# An antibody Fv against a Rhodobacterales PepSY domain

The surface covered by this antibody Fv spanned a helix, a neighbouring strand rich in basic residues and a nearby patch of arginines on a PepSY domain-containing protein from Rhodobacterales. All structures and effects described here came from computation, and none was checked by experiment.

Target sequence: MTRAIALIAAVLAGPALADDDCFVPMADWHPRAAVAEMAQDQGWTVRRIKIDDGCYEIKGRDQTGRRVEVKLHPGTLEVIEIEYDEEDDDD

Starting Fv: VH: QVQLVQSGSELKKPGASVKVSCKASGYTFPANDMNWVRQAPGQGLEWMGWILASGSGTTYAQGFTGRFVFSLDTSVSTAYLQISSLKAEDTAVYYCARPLVVDDGDEITVDGLGVWGQGTTVTVSS VL: DIQMTQSPSTLSASVGDRVTITCRASQSVSNYLAWYQQKPGKAPKLLIYKASSLQSGVPSRFSGSGSGTEFTLTISSLQPDDFATYYCQQDYNIVYTFGQGTKLEIK

In silico complex, binder last:
């Protein structure tokens, strides 16, 4: 399995993403199973996958247990945005 | 349709080991966490931990980080719980359980333990 | 770990009664809260997930509410099949925890 996961570490609310809607014809979308598989390859634990403003949105945890919300382009599965909800690393 | 079928009851002496199996059918969603839950006689439910099918993550609840080992054999869709150096207080019913994937058309949810095995009774006595 | 405390521990009620069981978390779990029913000798059965979403096949007399640290399971009109033990469970943290259980007995 080729791991072409180039994590875009610097996801900024830049000028090119001022409107973060995705405009992808439904015929070009990857299936939700592919979204789940991509998340598993990242080591993420997926809790929710939904469609919001024409994009995929994942809620879950990253490999370190940190809560994440990830916005994905549905035609390429490239990460558009990653948001962290709160710290969850103590016990 | 998702089903979990566990191995049969075990009677063991202290110091022995036991390996409980949990065979899954009808489900291969990549968020394939298999949870283990213990219930001692007359007691409540106790989450022991989980293991991901990818093998990339195993989490044990506090108190289960020593003698308890989760493993998977994906070729036969089977999860295992091994308990070594058995003690009398390990006497319990052991359940495997996993989330059920719910797709309502707008959102896929992987919450709650929607599928349970029938339980395996492990009895440890002299 | 997040502690989940149920109240009451035991509840006696009659068929037709409205029953409320409370679950309190030691810290916020958002809506990552599930409720289970368990009868003697049987595996638990999922009733409610996401705090208030009714699992398929569960009667509409069951409902869940709450968010954050305080949650309620309500049975609007108790039926004979509802006498069982009920557990809440948070799945917010990577380490899940159950409440200690509430036994619902026939009066």
């Amino acid at each position: 399995m080729t791991r072409a996961i180039a994590l875009i570490a610097a996801v900024l609310a830049g000028p090119a993403l001022a409107d973060d809607d995705c405009f992808v014809p439904m015929a070009d979308w990857h299936p939700r199973a592919a979204v789940a598989e991509m998340a598993q390859d990242q080591g993420w634990t997926v809790r929710r996958i939904k469609i919001d403003d024409g994009c995929y949105e994942i809620k879950g945890r990253d490999q370190t247990g940190r809560r994440v919300e990830v916005k994905l382009h549905p035609g390429t599965l490239e990460v558009i945005e990653i948001e962290y909800d709160e710290e969850d690393d103590d016990d | 349709q998702v089903q979990l079928v566990q191995s049969g009851s075990e009677l063991k002496k202290p110091g022995a080991s036991v390996k409980v199996s949990c065979k899954a059918s009808g489900y291969t969603f990549p968020a394939n966490d298999m949870n283990w839950v213990r219930q001692a006689p007359g007691q409540g439910l106790e989450w022991m931990g989980w293991i991901l099918a990818s093998g990339s993550g195993t989490t044990y609840a506090q108190g289960f980080t020593g003698r308890f080992v989760f493993s998977l054999d994906t070729s036969v869709s089977t999860a295992y719980l091994q308990i070594s150096s058995l003690k009398a207080e390990d006497t319990a019913v052991y359940y495997c359980a996993r989330p059920l994937v719910v797709d309502d058309g707008d959102e896929i949810t992987v919450d709650g333990l929607g599928v349970w095995g029938q339980g395996t009774t492990v009895t440890v006595s002299s | 770990d997040i502690q989940m405390t149920q109240s009451p521990s035991t509840l006696s009620a009659s068929v037709g009664d409205r029953v409320t069981i409370t679950c309190r978390a030691s810290q916020s779990v958002s809506n990552y809260l599930a409720w289970y029913q368990q009868k003697p000798g049987k595996a638990p059965k999922l009733l409610i997930y996401k705090a208030s979403s009714l699992q398929s096949g569960v009667p509409s007399r069951f409902s869940g509410s709450g968010s954050g640290t305080e949650f309620t399971l309500t049975i609007s009109s108790l039926q004979p099949d509802d006498f069982a033990t009920y557990y809440c469970q948070q799945d917010y943290n990577i380490v899940y925890t159950f409440g200690q259980g509430t036994k619902l007995e026939i009066k």

Heavy- and light-chain residues carry the prefixes H: and L:, and target residues have none. Numbering is sequential along each chain and follows no antibody scheme. Each variant was built on, and compared with, the current lead, the best design up to that point.

## CDR-H3 and the target strand

The first variant, H:V110T in CDR-H3 with L:Y32H in CDR-L1, ranked worse. H:V110 had lain against R47 and hydrogen-bonded to it through the backbone, while L:Y32 had touched R47, R48 and R67. The variant could not be placed reliably on the target, so neither edit could be singled out.

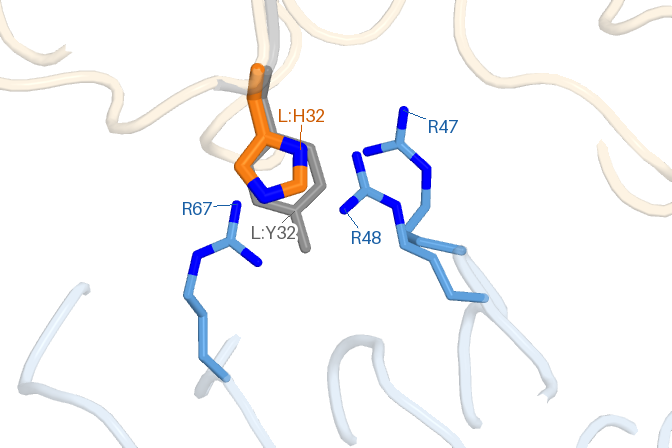
L:Y32H overlaid on the earlier pose near R47, R48 and R67, with the old side chain gray, the new one orange and target residues blue. Here and below, any dashes link polar atoms that lie close in one sampled model; a bond that most other predictions lack is treated as absent in the text.

With H:V110D alone, predicted affinity decreased, and the pose was again uncertain. An aspartate might seem a natural partner for R47, but this position probably needed a nonpolar side chain to rest against the strand.

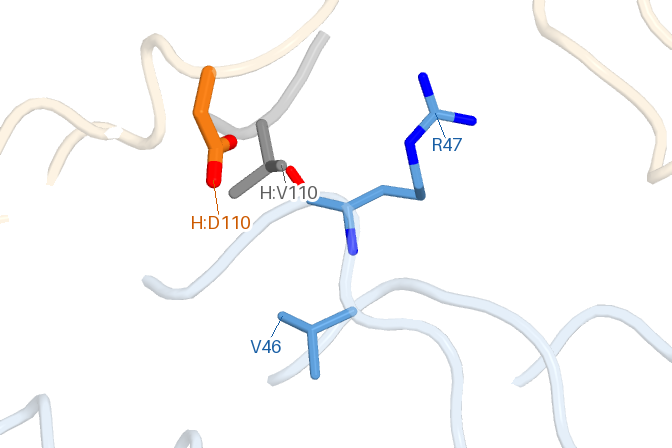
H:V110D overlaid on the earlier pose beside V46 and R47.

H:P99R, at the base of CDR-H3, was predicted to be highly advantageous and became the current lead. The proline had made no stable target contact, whereas the arginine hydrogen-bonded to the backbone of V46. New contacts also joined H:P30 to A33, H:A31 to A36 and H:L52 to G43. These gains apparently outweighed the like charge of nearby R47 and the loss of several contacts, including the salt bridge from H:D111 to R48.

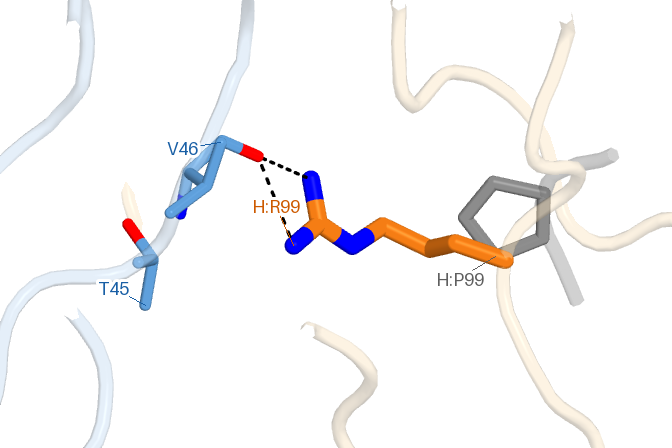
H:P99R with T45 and V46.

## The helix and the arginine patch

Pairing H:N32R in CDR-H1 with H:D103T in CDR-H3 was predicted to be severely damaging. The arginine traded a backbone hydrogen bond to Q40 for a salt bridge with E37, while the threonine gave up a salt bridge and only grazed R32. H:S54 also lost a backbone bond to Q40. Disturbed contacts along the helix may have mattered more than the new charge pair.

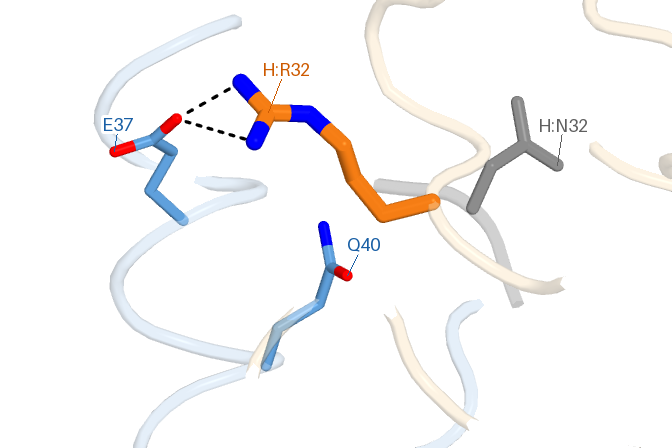
H:N32R with E37 and Q40.

L:Y92V in CDR-L3 underperformed in silico. Valine kept the backbone hydrogen bond to R61 but lost the tyrosine's bond to R67. That loss need not have been the cause, since a side chain branched so close to the backbone can also constrain a loop.

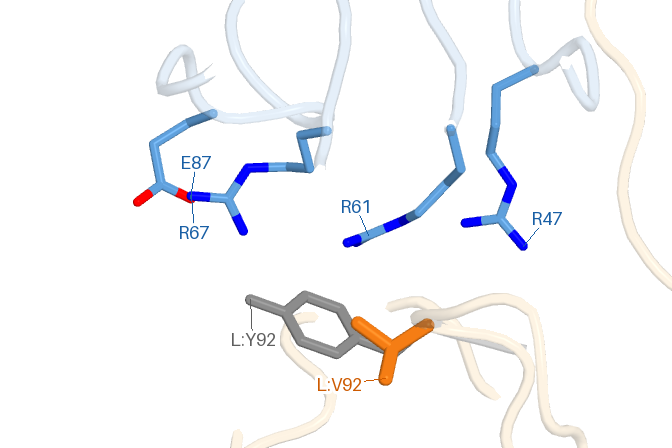
L:Y92V with R47, R61, R67 and E87.

## Around Q40, T45 and V46

Predicted affinity increased with H:S54N in CDR-H2 plus H:V110F, and this variant became the current lead. Asparagine stayed against Q40, giving up one of the serine's two bonds there, and added a hydrogen bond to D41. Phenylalanine kept the backbone pairing with R47 and settled against V46. Either the polar contact or the added hydrophobic surface could have helped.

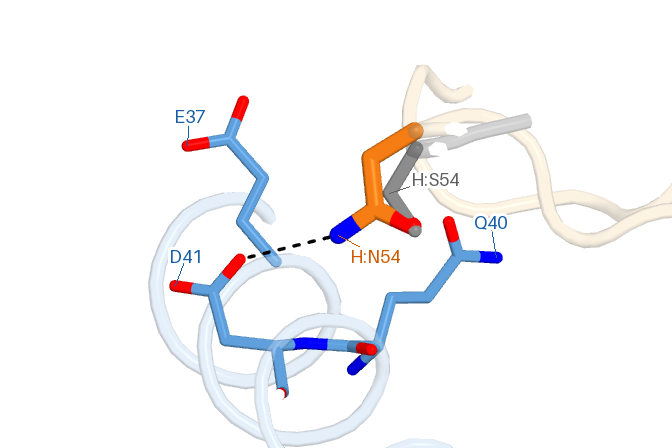
H:S54N with E37, Q40 and D41.

Changing those positions again, with H:N54I and H:F110D, ranked far worse. No dependable pose emerged. Isoleucine lacked the amide that had bonded to D41, and aspartate put a charge where a ring had met V46, so both were plausible liabilities.

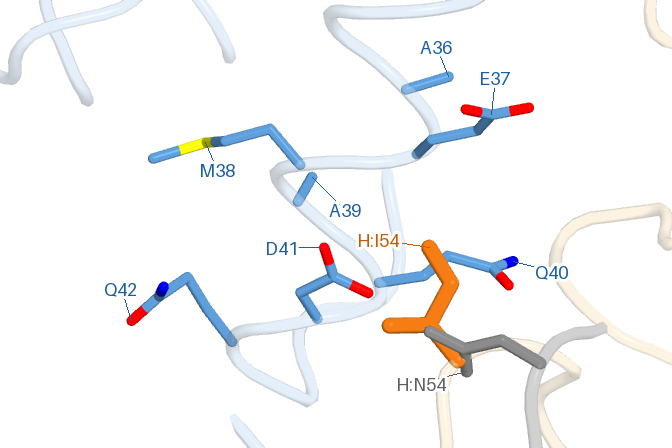
H:N54I overlaid on the earlier pose beside A36 through Q42.

H:D33N in CDR-H1 with H:D111H in CDR-H3 was predicted to be beneficial and took over as the current lead. H:N33 hydrogen-bonded to T45, where the aspartate had made no lasting contact. H:H111 lost the salt bridge to R47 and found no replacement, but H:F110 now leaned on R47, H:F29 reached I49, and H:R99 was no longer close to R47's charge. Removing two acidic residues thus suited this basic surface, although their separate contributions were unknown.

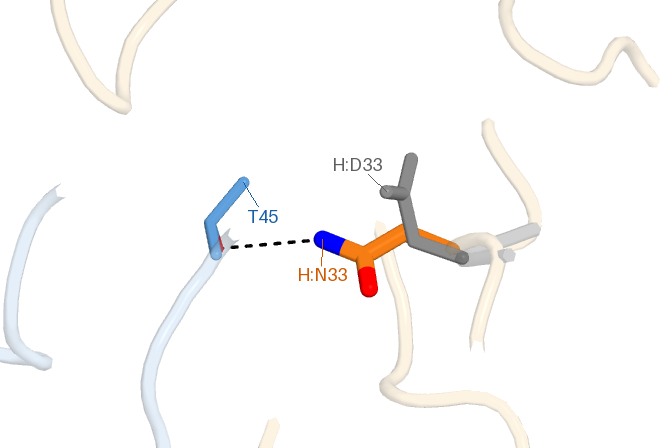
H:D33N with T45.

## The light chain and CDR-H3 around R47

Combining H:E107L in CDR-H3 with L:Y92K was predicted to be neutral, so the current lead stayed. Leucine still lay against R48 and K50 but could not keep the salt bridge to R48. Lysine replaced the tyrosine's bonds to R61 and R67 with a backbone bond to R47. New backbone bonds from CDR-H3 to R32 and I51 may have compensated.

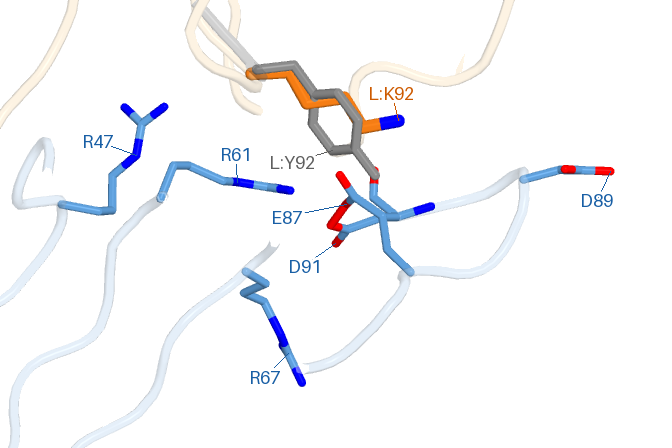
L:Y92K with R47, R61, R67, E87, D89 and D91.

L:Y32E with L:N93G in CDR-L3 ranked about level and was not kept. Glutamate formed a salt bridge with R47, where tyrosine had simply rested, but L:D91 lost its own bridge to that arginine. The glutamate also approached the like charge of the target's D91, and glycine gave up most of the contact with R61. R47 had apparently just exchanged acidic partners.

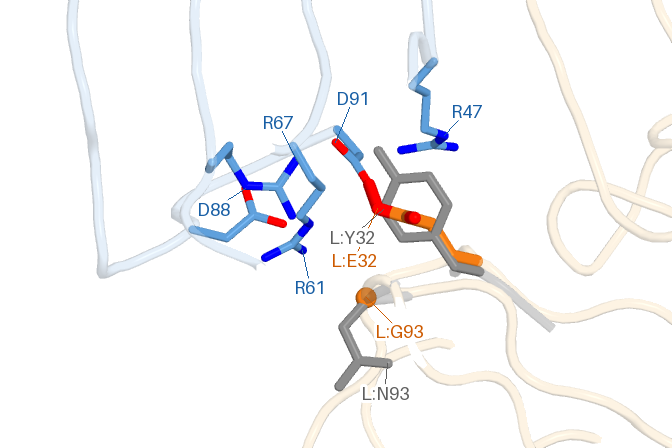
L:Y32E and L:N93G with R47, R61, R67, D88 and D91.

Predicted affinity decreased sharply with H:D103E and H:F110L. The longer glutamate kept the charge but not the salt bridge to R32. Leucine preserved the backbone bonds to R47 yet lost the ring's contacts with V46 and R47, and H:F29 slipped away from R32 and A33. The fit seemed to have loosened on both strand and helix.

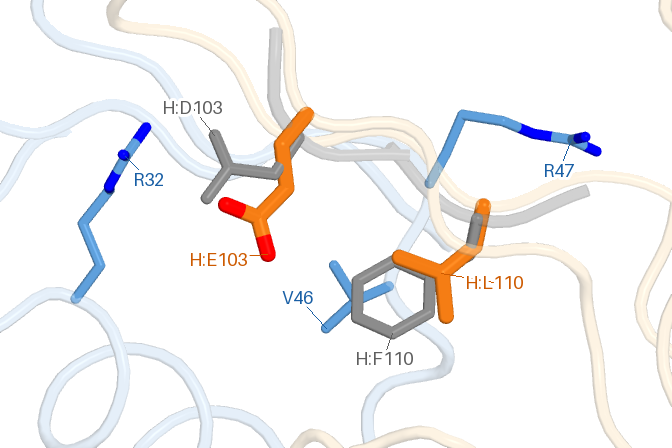
H:F110L and H:D103E with R32, V46 and R47.

L:Y32K together with L:D91Q in CDR-L3 was predicted to be deleterious. Lysine gained a hydrogen bond to the backbone of D90 but brought positive charge next to R47, while glutamine lost both the salt bridge and the backbone bond to R47. The arginine probably suffered from having a repulsive neighbour and no acidic partner.

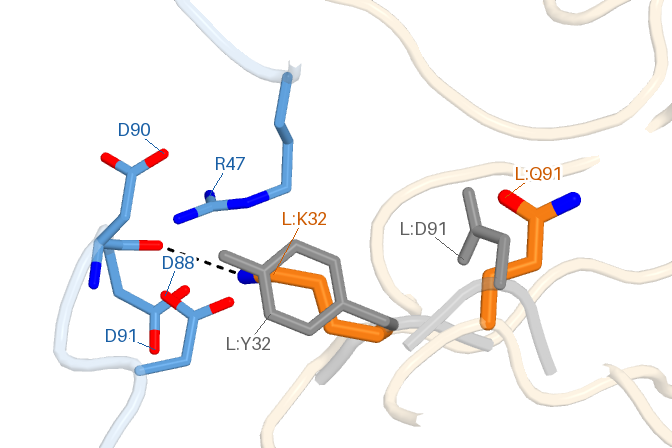
L:Y32K and L:D91Q with R47, D88, D90 and D91.

L:Y92A was predicted to be tolerated, with no clear gain, and was not carried forward. Like valine, alanine kept the backbone bond to R61 and lost the bond to R67, while L:N93 and L:I94 gained contacts with G65 and T64. The R67 bond therefore looked dispensable. Valine's penalty may have reflected its shape, though it was tried in an earlier lead.

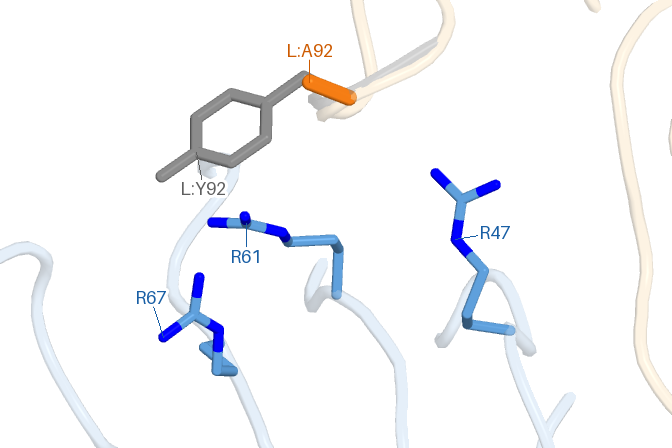
L:Y92A with R47, R61 and R67.

The variant carrying H:F110L and L:Y32G ranked worse. Leucine touched V46 this time but no longer leaned on R47, and glycine had almost no contact with it. Removing both rings likely left R47 poorly supported, and H:F29 again lost R32 and A33.

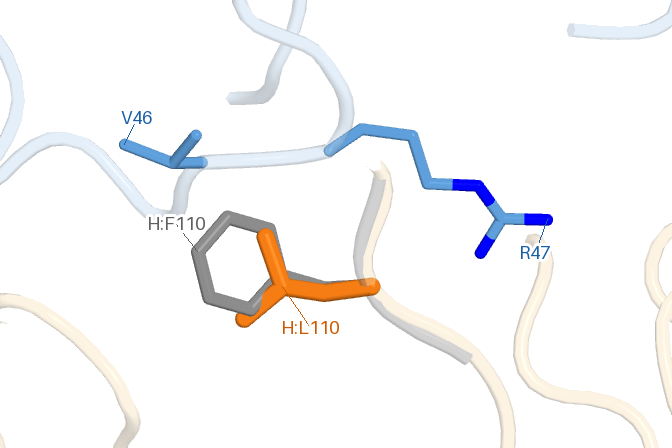
H:F110L with V46 and R47.

## CDR-H3 beside R32

H:I108V left predicted affinity essentially unchanged and was not adopted. Valine preserved both the contact with R32 and the backbone pairing with I49, suggesting that isoleucine's extra carbon added little. H:E107 lost its salt bridge to R48 without evident cost.

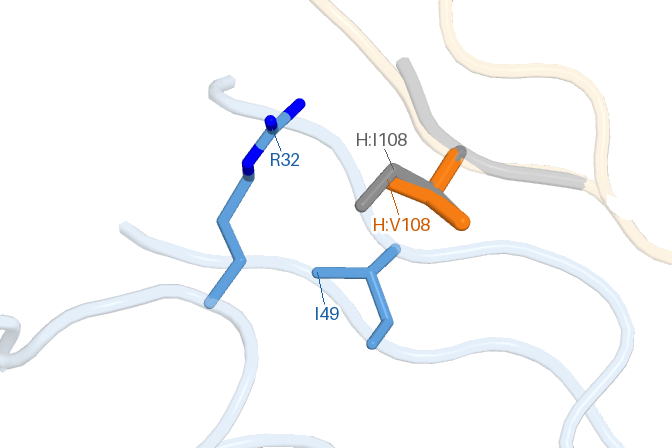
H:I108V with R32 and I49.

H:G105D was also predicted to be neutral, and the current lead remained. Glycine and aspartate alike only brushed R32, so the added charge found no partner, although H:D104 gained a backbone bond to that arginine.

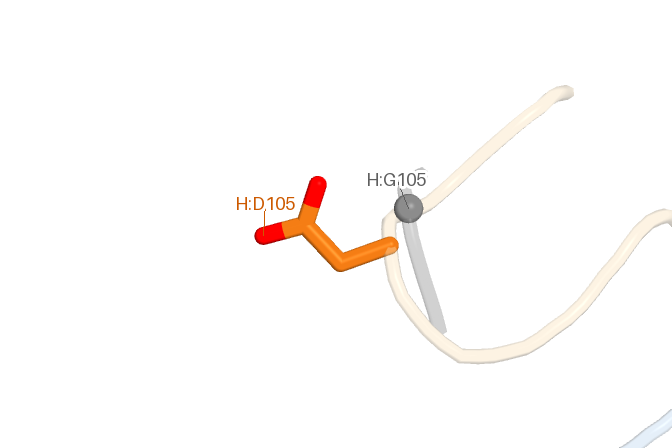
H:G105D, with no target residue near enough to be drawn.

H:D103S ranked about the same and was not kept. Serine lost the salt bridge to R32, while H:D106 gained a backbone pairing with I51. Losing that bridge was therefore unlikely, by itself, to explain the large declines of the variants containing H:D103T or H:D103E.

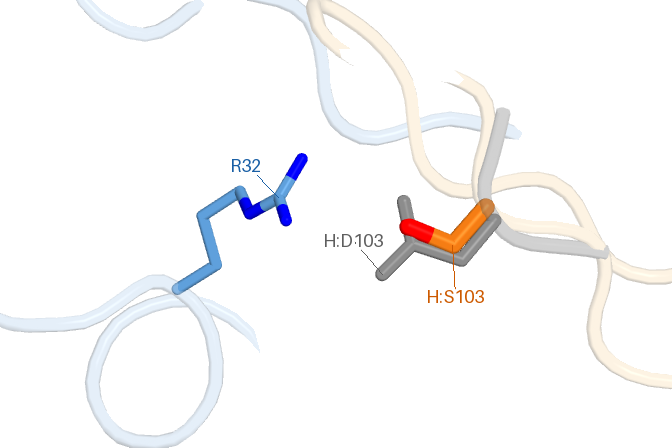
H:D103S with R32.

## What the target wanted

The best design carried H:D33N, H:S54N, H:P99R, H:V110F and H:D111H. It ranked far better than the start, and its interface was predicted with confidence.

Final Fv: VH: QVQLVQSGSELKKPGASVKVSCKASGYTFPANNMNWVRQAPGQGLEWMGWILANGSGTTYAQGFTGRFVFSLDTSVSTAYLQISSLKAEDTAVYYCARRLVVDDGDEITFHGLGVWGQGTTVTVSS VL: DIQMTQSPSTLSASVGDRVTITCRASQSVSNYLAWYQQKPGKAPKLLIYKASSLQSGVPSRFSGSGSGTEFTLTISSLQPDDFATYYCQQDYNIVYTFGQGTKLEIK

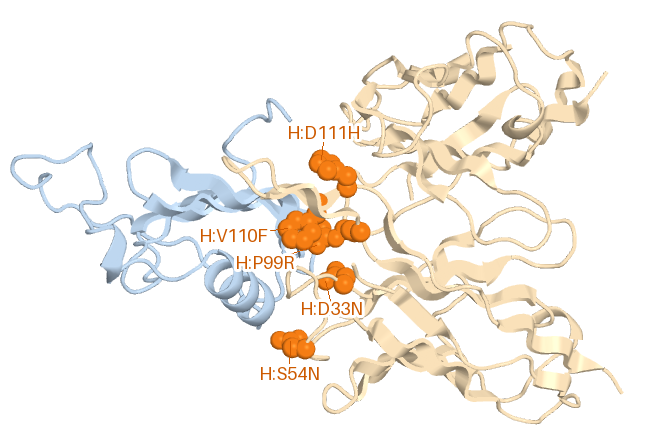
The final complex, with the target pale blue, the binder pale orange and side chains that differ from the start as orange spheres.

The predictions favored a CDR-H3 paired with the target strand through backbone bonds from H:108 to I49 and H:110 to R47. Arginine at H:99, reaching the V46 backbone, was the one edit shown to help on its own. The other favored residues arrived in pairs: phenylalanine at H:110 against V46 and R47 with asparagine at H:54 for Q40 and D41, and asparagine at H:33 for T45 with histidine at H:111. H:F29 through H:A31 covered the helix, while L:Y32 and L:D91 gave R47 an aromatic neighbour and an acidic partner.

The models argued against aspartate at H:110 and valine at L:92. Less certainly, because other edits accompanied them, they disfavored threonine or leucine at H:110, arginine at H:32, isoleucine at H:54, and lysine at L:32 with the L:91 acid removed. H:103, H:105, H:108 and L:92 each accepted a substitution without clear change. Overall, the predictions favored close fit and well-placed hydrogen bonds over simply adding salt bridges.